# Working a Greasy, Charge-Rimmed Surface: Designing a Binder for a Cyclic Nucleotide-Binding Domain

The target is a bacterial cyclic nucleotide-binding domain-containing protein. Its site poses a mixed chemical problem. Helices present a nonpolar strip that includes the target's L121, V124, V125, L131, L135 and I138, while charged residues crowd around it: K61, R118, R127 and R139 on the basic side, D62, D82, D111 and D132 on the acidic side. A binder must cover the strip and also answer the charges.

Target sequence: MAVDPHLRNVPIFQDCSEAELAEITRMATQIEVEAGTTLATQGELGHEFGVIIEGEASVIKDGRKVSTLGPGDYFGEIALLDSIVRTASVVADTQVVLEVIDKRGFNTLLDDIPSLSRSLLRGVVRRCVALDDELLEIRADNG

The starting design is a minibinder of 64 residues. Its helix 1 lies along most of the site, and its helix 2 adds contacts near the target's R118, C128, D132 and R139.

Starting design: RRYRLSDFDRRFLERRLLRDYGRDLGAIERLIRRFGRRFPDDELREFRRAYRYLRRRFLNFANN

Predicted structure:
Amino acid sequence: MAVDPHLRNVPIFQDCSEAELAEITRMATQIEVEAGTTLATQGELGHEFGVIIEGEASVIKDGRKVSTLGPGDYFGEIALLDSIVRTASVVADTQVVLEVIDKRGFNTLLDDIPSLSRSLLRGVVRRCVALDDELLEIRADNG
Amino acid sequence: RRYRLSDFDRRFLERRLLRDYGRDLGAIERLIRRFGRRFPDDELREFRRAYRYLRRRFLNFANN
Repeated sequence: MAVDPHLRNVPIFQDCSEAELAEITRMATQIEVEAGTTLATQGELGHEFGVIIEGEASVIKDGRKVSTLGPGDYFGEIALLDSIVRTASVVADTQVVLEVIDKRGFNTLLDDIPSLSRSLLRGVVRRCVALDDELLEIRADNG
Repeated sequence: RRYRLSDFDRRFLERRLLRDYGRDLGAIERLIRRFGRRFPDDELREFRRAYRYLRRRFLNFANN
């Protein structure tokens, strides 16, 4: 199977070679779900990593929407890395097309593609910096 | 009443942000441990430095 061209535009895969993108394409299954479909449930064991190709989904933590996932965004990596329960629910707001990779496939790709593990690591570091900035802002506003 | 509701929402958000920060630090540590040998040495050093810095900041936030 050749490279799925939608994957080239996903930021986490941008440093991947054509051969690496082909491997990712082989491990992934593209699925289409209707609006309202639950893609991940907070508190349940995670079995899949997901990348949004088209559409939008809400990230819900403790019953509150905390962000929106759109094309190029992904979810589920923490639960698969740590073998822990999902930290958030993900619910399709529109019809969503996504690429899904199960736990075994996700771990194989991380082992086979050093650029992927580096990109994932950079993404989590950026997320921590954003969380740090938000905490600083909240504490600066207490006055 | 509005003042008290805003303070509650702020503290609730703060606790959630700290929880997420701690989980993401764990993921960073595991990614470095599991895959770091395959990174160029200068990138690995950069990631380790970032981790130590963020962990120190996290602990400061958690301890007030």

Every structure and every ranking here comes from computed prediction; nothing has been tested at the bench. Each candidate changes the best design so far and is compared with it.

## R23Y, D24E and L54Y

Two substitutions sit on helix 1 and one on helix 2. In the starting design, R23 packs on the target's T87, D24 forms a salt bridge with R127 and touches V124 and C128, and L54 packs on C128 and V129.

The triple variant's affinity for the target is estimated to be higher than that of the starting design, so all three substitutions are carried forward. Y23 now reaches I78 as well as T87, E24 keeps the salt bridge with R127, and Y54 packs on V129 and D132. A likely contribution is the exchange of a charged side chain for an aromatic one beside I78, but the three changes came together and cannot be ranked.

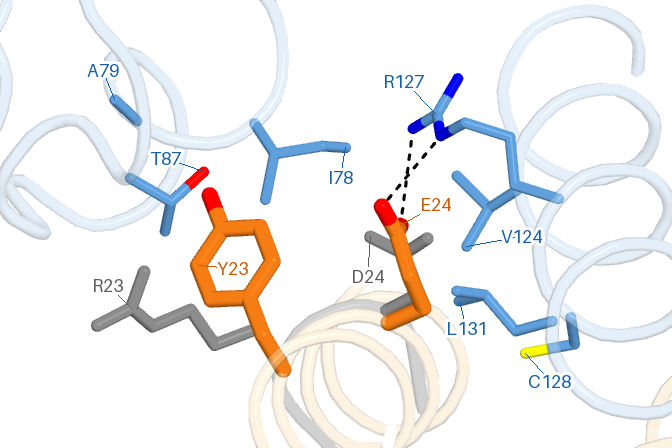
R23Y and D24E, with the old side chains in gray, the new ones in orange and target residues including I78, T87, V124 and R127 in blue. The close-ups each come from a single predicted structure, whose polar contacts are dashed; some don't hold up in repeat predictions, and the text doesn't count them.

## I28L, Y54N and N64V

I28, in the middle of helix 1, packs on the target's L121, V124 and V125. Y54 touches V129 and D132, and N64, at the binder's end, only grazes R139.

Binding is predicted to be flat against the best design so far, which stays in place. L28 keeps V124 and V125 but loses L121, N54 touches only C128, and V64 has no steady contact. I28L keeps a nonpolar side chain of similar size, which may be why so little changes.

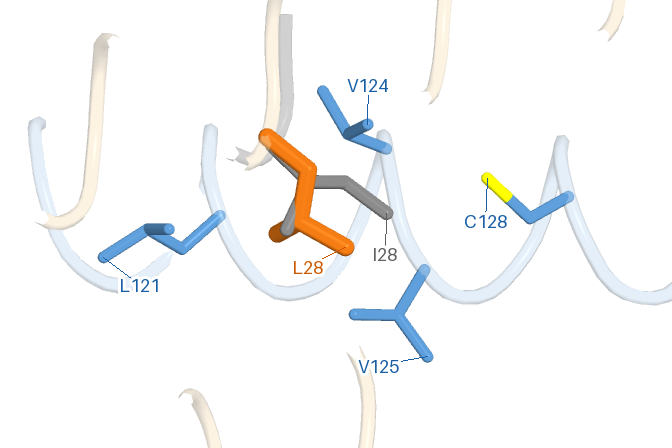
I28L beside the target's L121, V124, V125 and C128.

## R19E, D20S and I28Q

All three positions are on helix 1. R19 forms a salt bridge with the target's D62, D20 forms one with K61 while packing on L131, and I28 covers L121, V124 and V125.

The predicted call is worse, and the candidate is set aside. E19 now places a negative charge near D62, S20 keeps only a hydrogen bond to K61 and its contact with L131, and Q28 touches the same three residues as before. The loss of two charge pairs is a plausible cause, though a polar side chain on a nonpolar patch may add to it.

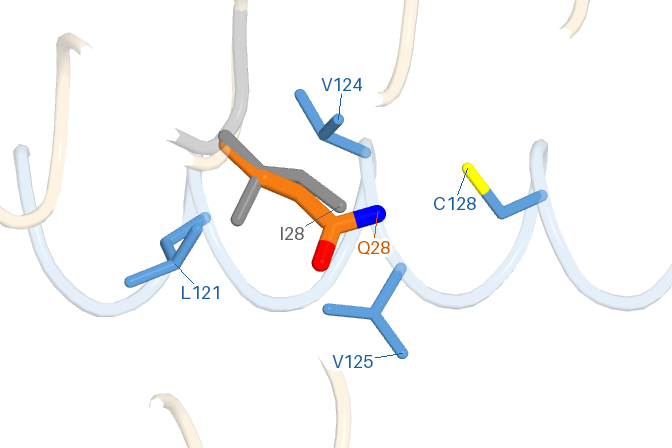
I28Q beside the target's L121, V124, V125 and C128.

## L25Y, F35P and E43D

L25 on helix 1 packs on the target's C128. F35, further along the same helix, packs on L110 and S117. E43 on helix 2 forms salt bridges with R118 and R122.

Set against the best design so far, this variant is predicted to be a much weaker binder, and it is not kept. Y25 hardly meets C128, P35 has no steady contact, and D43 holds R118 but not R122. Proline fits poorly inside a helix, so F35P may disturb more than its own contacts; the bundle leaves that unproven.

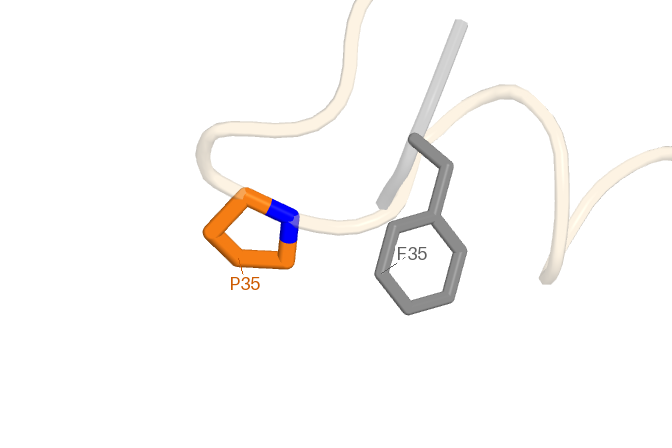
F35P, with the old binder laid onto the new pose; no target residue is close enough to be drawn.

## Y21F, F61H and N64Q

Y21 on helix 1 packs on the target's C128, L131, D132 and L135 and hydrogen-bonds to D132. F61 on helix 2 packs on D132, L135 and L136, while its backbone hydrogen-bonds to R139. N64 grazes R139.

Predicted binding stays put, and so does the best design so far. F21 keeps all four packing contacts without the hydrogen bond. H61 gains hydrogen bonds to D132 and R139 and still packs on L135 and L136, and Q64 packs on R139. The aromatic ring at position 21 seems to matter more than its hydroxyl, unless the other changes mask a loss.

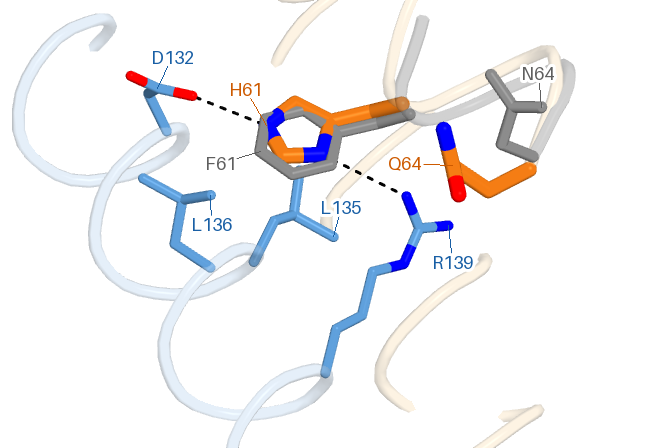
F61H and N64Q near the target's D132, L135, L136 and R139.

## F61W

This candidate tests position 61 alone, where F61 packs on D132, L135 and L136 of the target and makes its backbone hydrogen bond to R139.

Predicted affinity for the target after F61W: unchanged. The substitution is not carried forward. W61 hydrogen-bonds to D132 and packs on L135, L136 and R139, but the backbone hydrogen bond is gone. A larger aromatic side chain appears to be accommodated here without a net gain.

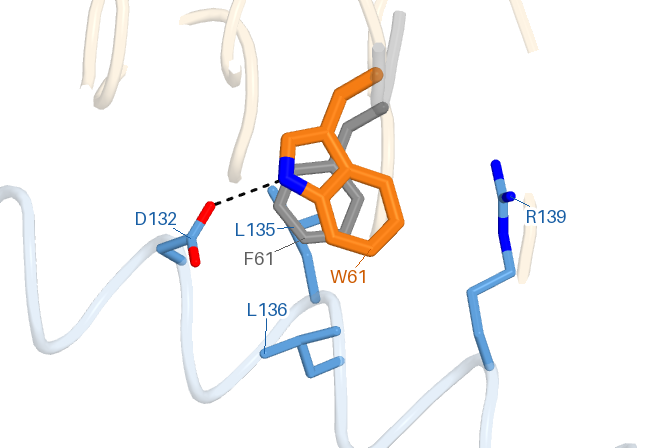
F61W near the target's D132, L135, L136 and R139.

## L17H, A27E and F61D

L17 on helix 1 packs on the target's E134 and L135. A27, on the same helix, touches I78. F61 on helix 2 has the contacts just described.

The variant's affinity is estimated to be far lower than that of the best design so far, which remains the parent. H17 hydrogen-bonds to E134 and packs on I138 but leaves L135. E27 sits near the like-charged D82, and D61 near the like-charged D132, although D61 also forms a salt bridge with R139. Acidic side chains beside target acids are a reasonable suspect, with no way to apportion the loss.

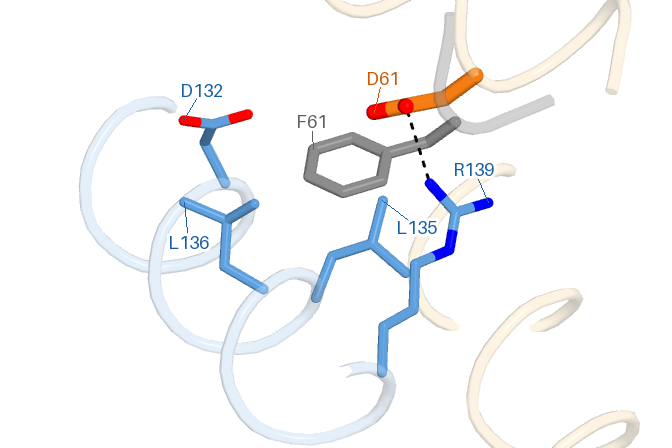
F61D near the target's D132, L135, L136 and R139.

## F12R

F12, near the start of helix 1, packs on the target's R64.

Binding is predicted to be flat, and F12 is retained. R12 lies close to R64, a like charge that might have been expected to cost affinity. Perhaps this contact carries little weight in either form.

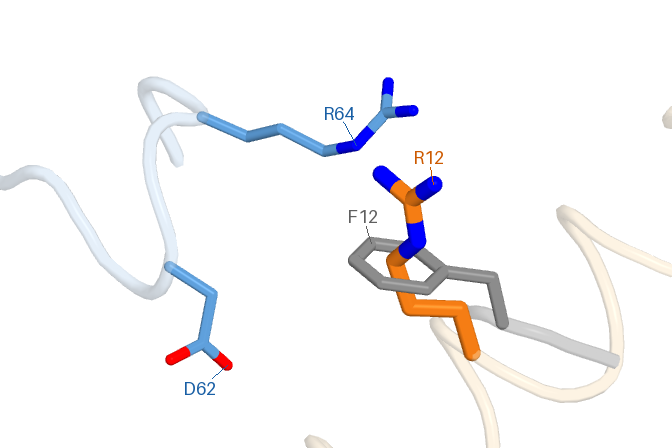
F12R near the target's D62 and R64.

## L13I, Y21R and Y23G

On helix 1, L13 packs on the target's I138, Y21 covers C128, L131, D132 and L135 with a hydrogen bond to D132, and Y23 packs on I78 and T87.

The predicted call is much worse, and the best design so far is unchanged. I13 keeps I138, but R21 has no steady contact and G23 barely reaches I78. The disappearance of two aromatic contacts is the likeliest reason, though their shares cannot be separated.

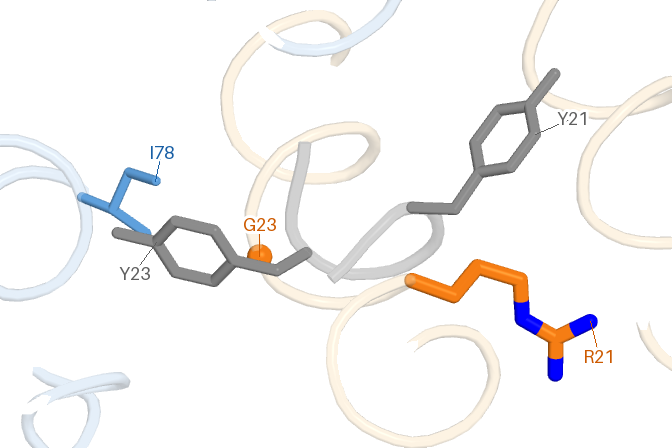
Y21R and Y23G, with the old binder laid onto the new pose and the target's I78 drawn.

## Y23M, L25E and L31M

Three more helix 1 positions change. Y23 packs on the target's I78 and T87, L25 on C128, and L31 on L81, L120 and L121.

Set against the best design so far, this variant is predicted to be a far weaker binder, and it is dropped. The model does not settle on a trustworthy placement for the binder, so no new contacts can be read. L25E puts a charge where a nonpolar side chain had been, which may hurt, but the contacts cannot confirm it.

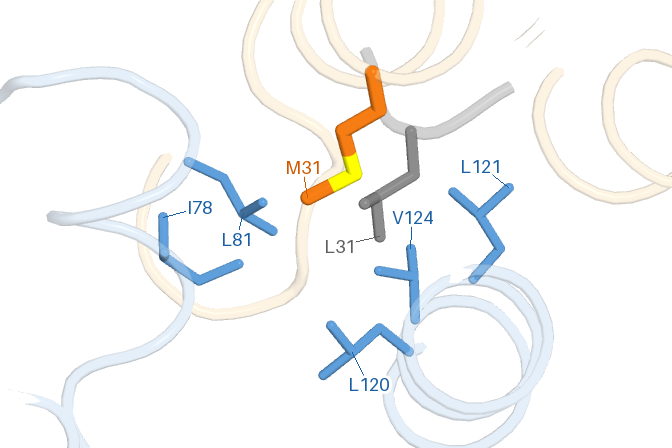
L31M near the target's I78, L81, L120, L121 and V124.

## F61H

Here the histidine seen earlier in a bundle is tried alone. F61 packs on the target's D132, L135 and L136, with its backbone hydrogen bond to R139.

Predicted binding stays put, and F61 remains. H61 hydrogen-bonds to D132 and R139, keeps L135 and L136, and retains the backbone hydrogen bond. New polar contacts may simply offset the loss of nonpolar surface.

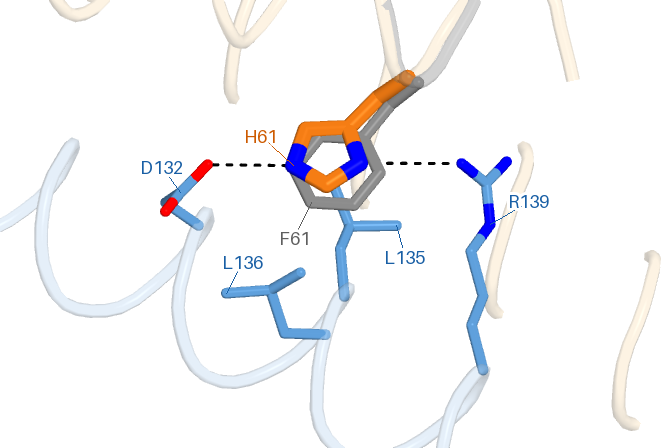
F61H near the target's D132, L135, L136 and R139.

## E14T, L17F and N64Q

E14 on helix 1 forms a salt bridge with the target's R139. L17, one turn on, packs on E134 and L135. N64 grazes R139.

Predicted affinity for the target after these substitutions: unchanged. None is kept. T14 loses the salt bridge and only brushes L135 and I138, F17 spreads over L131, E134, L135 and I138, and Q64 hydrogen-bonds to R139. The wider contact of F17 may compensate for the lost charge pair.

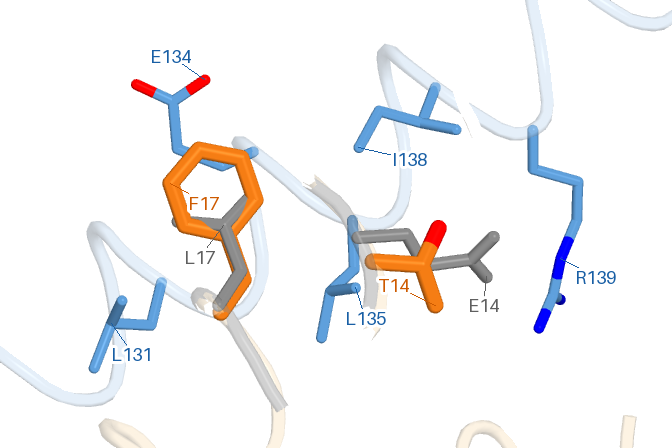
L17F and E14T near the target's L131, E134, L135, I138 and R139.

## I28V

Position 28 is now changed by itself. I28 packs on the target's L121, V124 and V125.

The variant's affinity is estimated to be close to that of the best design so far, which keeps its isoleucine. V28 touches the same three residues. Valine is only slightly smaller and equally nonpolar, in keeping with the small effect.

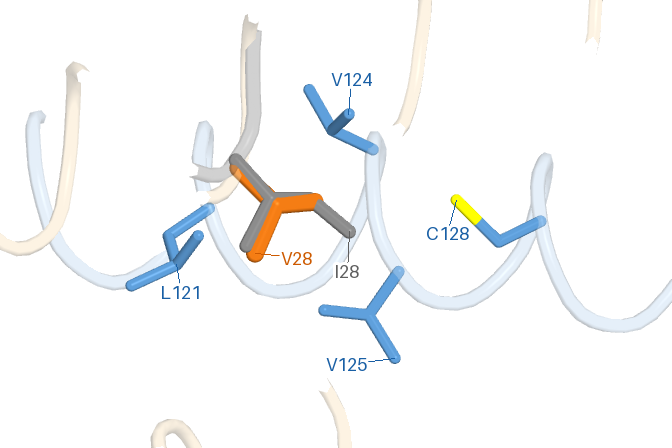
I28V beside the target's L121, V124, V125 and C128.

## I28A

The same position is cut back further, again alone, from the same I28 contacts with L121, V124 and V125.

Binding is predicted to be up against the best design so far, and I28A is carried forward. A28 itself barely meets L121 and V124, so its own contacts do not explain the gain. Elsewhere, the binder's L31 adds S117, I32 adds L121 and Y54 adds C128. Less bulk at position 28 may let these neighbors sit closer.

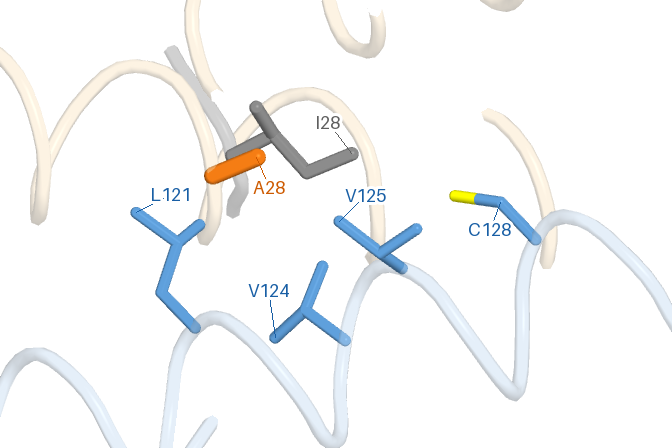
I28A beside the target's L121, V124, V125 and C128.

## R57Q

R57 on helix 2 packs on the target's D132 and forms a salt bridge with it. The parent now carries A28.

The predicted call is no difference, so R57 stays. Q57 still packs on D132 and replaces the salt bridge with a hydrogen bond. A polar contact of either kind seems sufficient here.

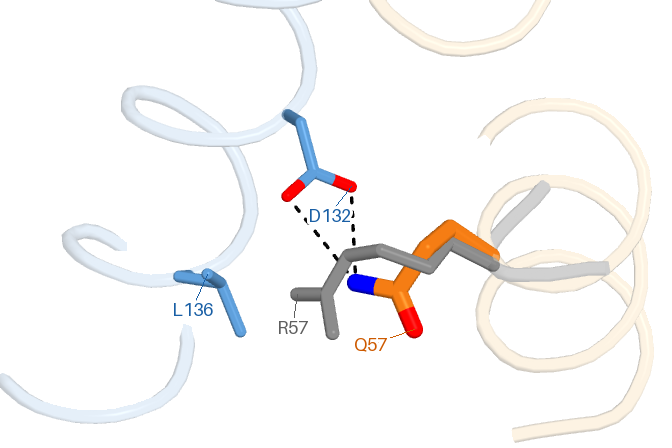
R57Q near the target's D132 and L136.

## L17F, Y23W and R30G

All three are on helix 1. In the current parent, L17 packs on the target's L131, E134 and L135, Y23 on I84 and T87, and R30 on D82, with a salt bridge.

Set against the best design so far, this variant is predicted to be a weaker binder, and it is not adopted. F17 adds I138 and W23 adds V85, yet G30 has no steady contact. The missing charge pair with D82 is the clearest loss among the three, though not a proven cause.

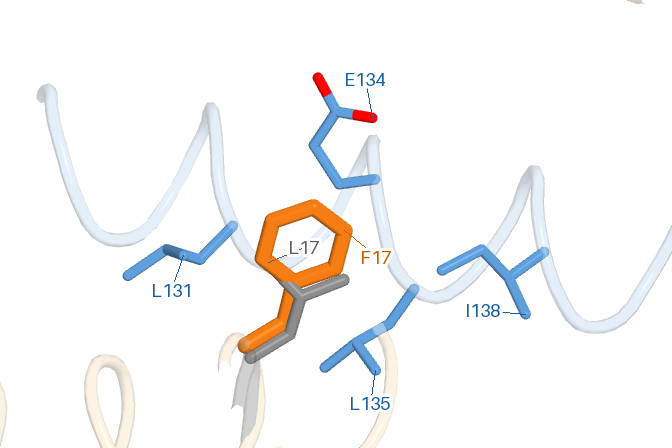
L17F near the target's L131, E134, L135 and I138.

## S6G

S6 lies in the loop before helix 1 and has no steady contact with the target.

Predicted binding stays put, and S6 is kept. G6 makes no steady contact either. A position this remote from the target would be expected to have little direct influence.

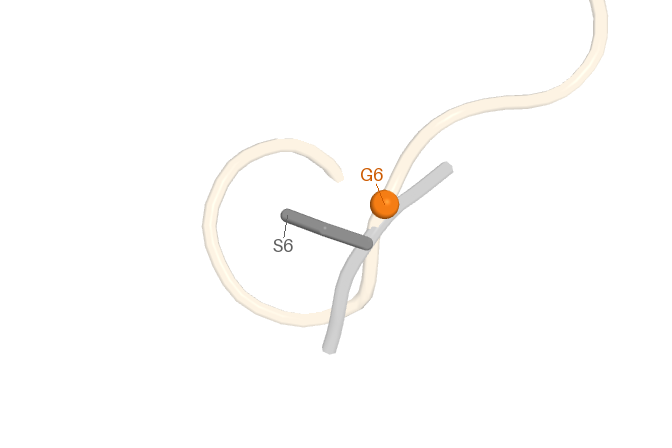
S6G; no target residue is close enough to be drawn.

## E43D

E43 on helix 2 forms a salt bridge with the target's R118. Its shortening to aspartate, seen before in a bundle, is now isolated.

Predicted affinity for the target after E43D: unchanged. The glutamate remains. D43 keeps the salt bridge and also packs on R118, so the negative charge appears to matter more than the side chain's length.

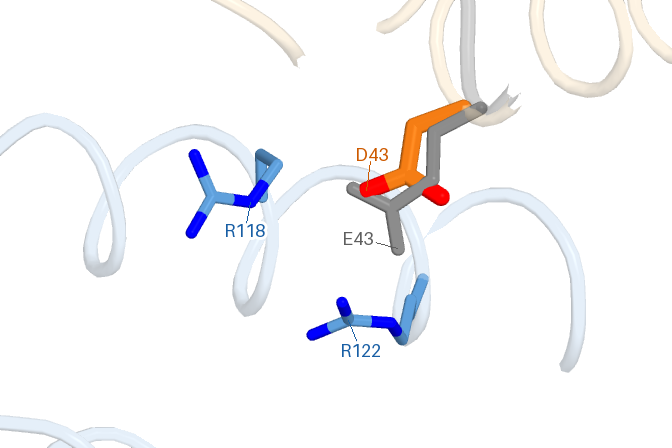
E43D near the target's R118 and R122.

## E14L, R16Y and E24Q

On helix 1, E14 forms a salt bridge with the target's R139, R16 packs on K61 and V66, and E24 packs on R127 with a salt bridge.

The variant's affinity is estimated to be lower than that of the best design so far, and it is rejected. L14 packs on I138 instead, Y16 has no steady contact, and Q24 touches R127 without the salt bridge. Two lost charge pairs are a plausible reason, but the loss at R16 may share the blame.

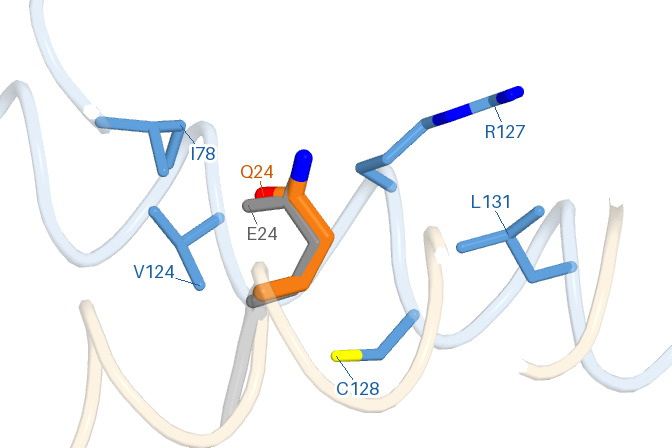
E24Q near the target's I78, V124, R127, C128 and L131.

## The Resulting Design

The overall best is the I28A candidate, which differs from the starting design by R23Y, D24E, I28A and L54Y. It is predicted to bind better than the start, in a confidently modelled pose.

Final design: RRYRLSDFDRRFLERRLLRDYGYELGAAERLIRRFGRRFPDDELREFRRAYRYYRRRFLNFANN

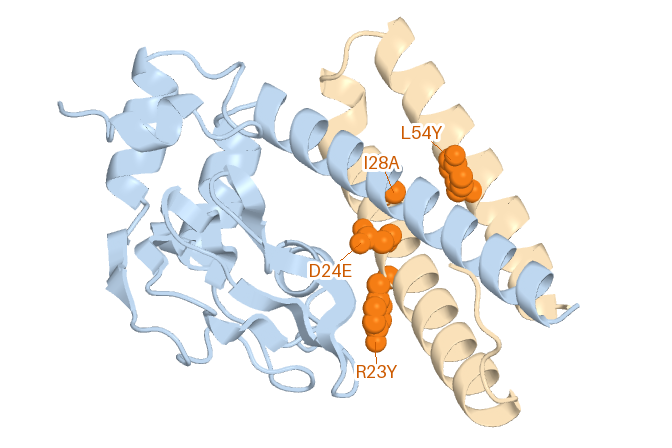
The whole final complex, with the target in pale blue, the binder in pale orange and the side chains that differ from the start as orange spheres.

## What This Target Wants from a Binder

The predictions favor a helix 1 that covers the target's nonpolar strip. L13, L17, L18 and L31 supply aliphatic contacts, and Y21 and F35 supply aromatic ones. At position 21 the ring looks more important than the hydroxyl, since phenylalanine appears in a neutral bundle and arginine in a much weaker one. Position 23 seems to suit tyrosine: glycine, methionine and tryptophan there all belong to weaker candidates, but always with other changes.

Position 28 gives the cleanest lesson. Valine alone is neutral and alanine alone is predicted to be better, so small and nonpolar is the favored choice, and filling the space is not automatically a gain.

Around the strip, the favored pattern is opposite charge: R19 toward D62, D20 toward K61, E24 toward R127, R30 toward D82 and E43 toward R118. Only at position 43 is a replacement isolated, and there aspartate serves as well as glutamate. Elsewhere the case for charge rests on bundles. Not every salt bridge is critical, because R57Q alone is neutral.

Position 61 tolerates phenylalanine, tryptophan or histidine, while positions 6 and 12 accept the single changes tried. The predictions advise against acids near D82 or D132, proline within helix 1 and the loss of several interface contacts at once, though each of these warnings comes from combined substitutions.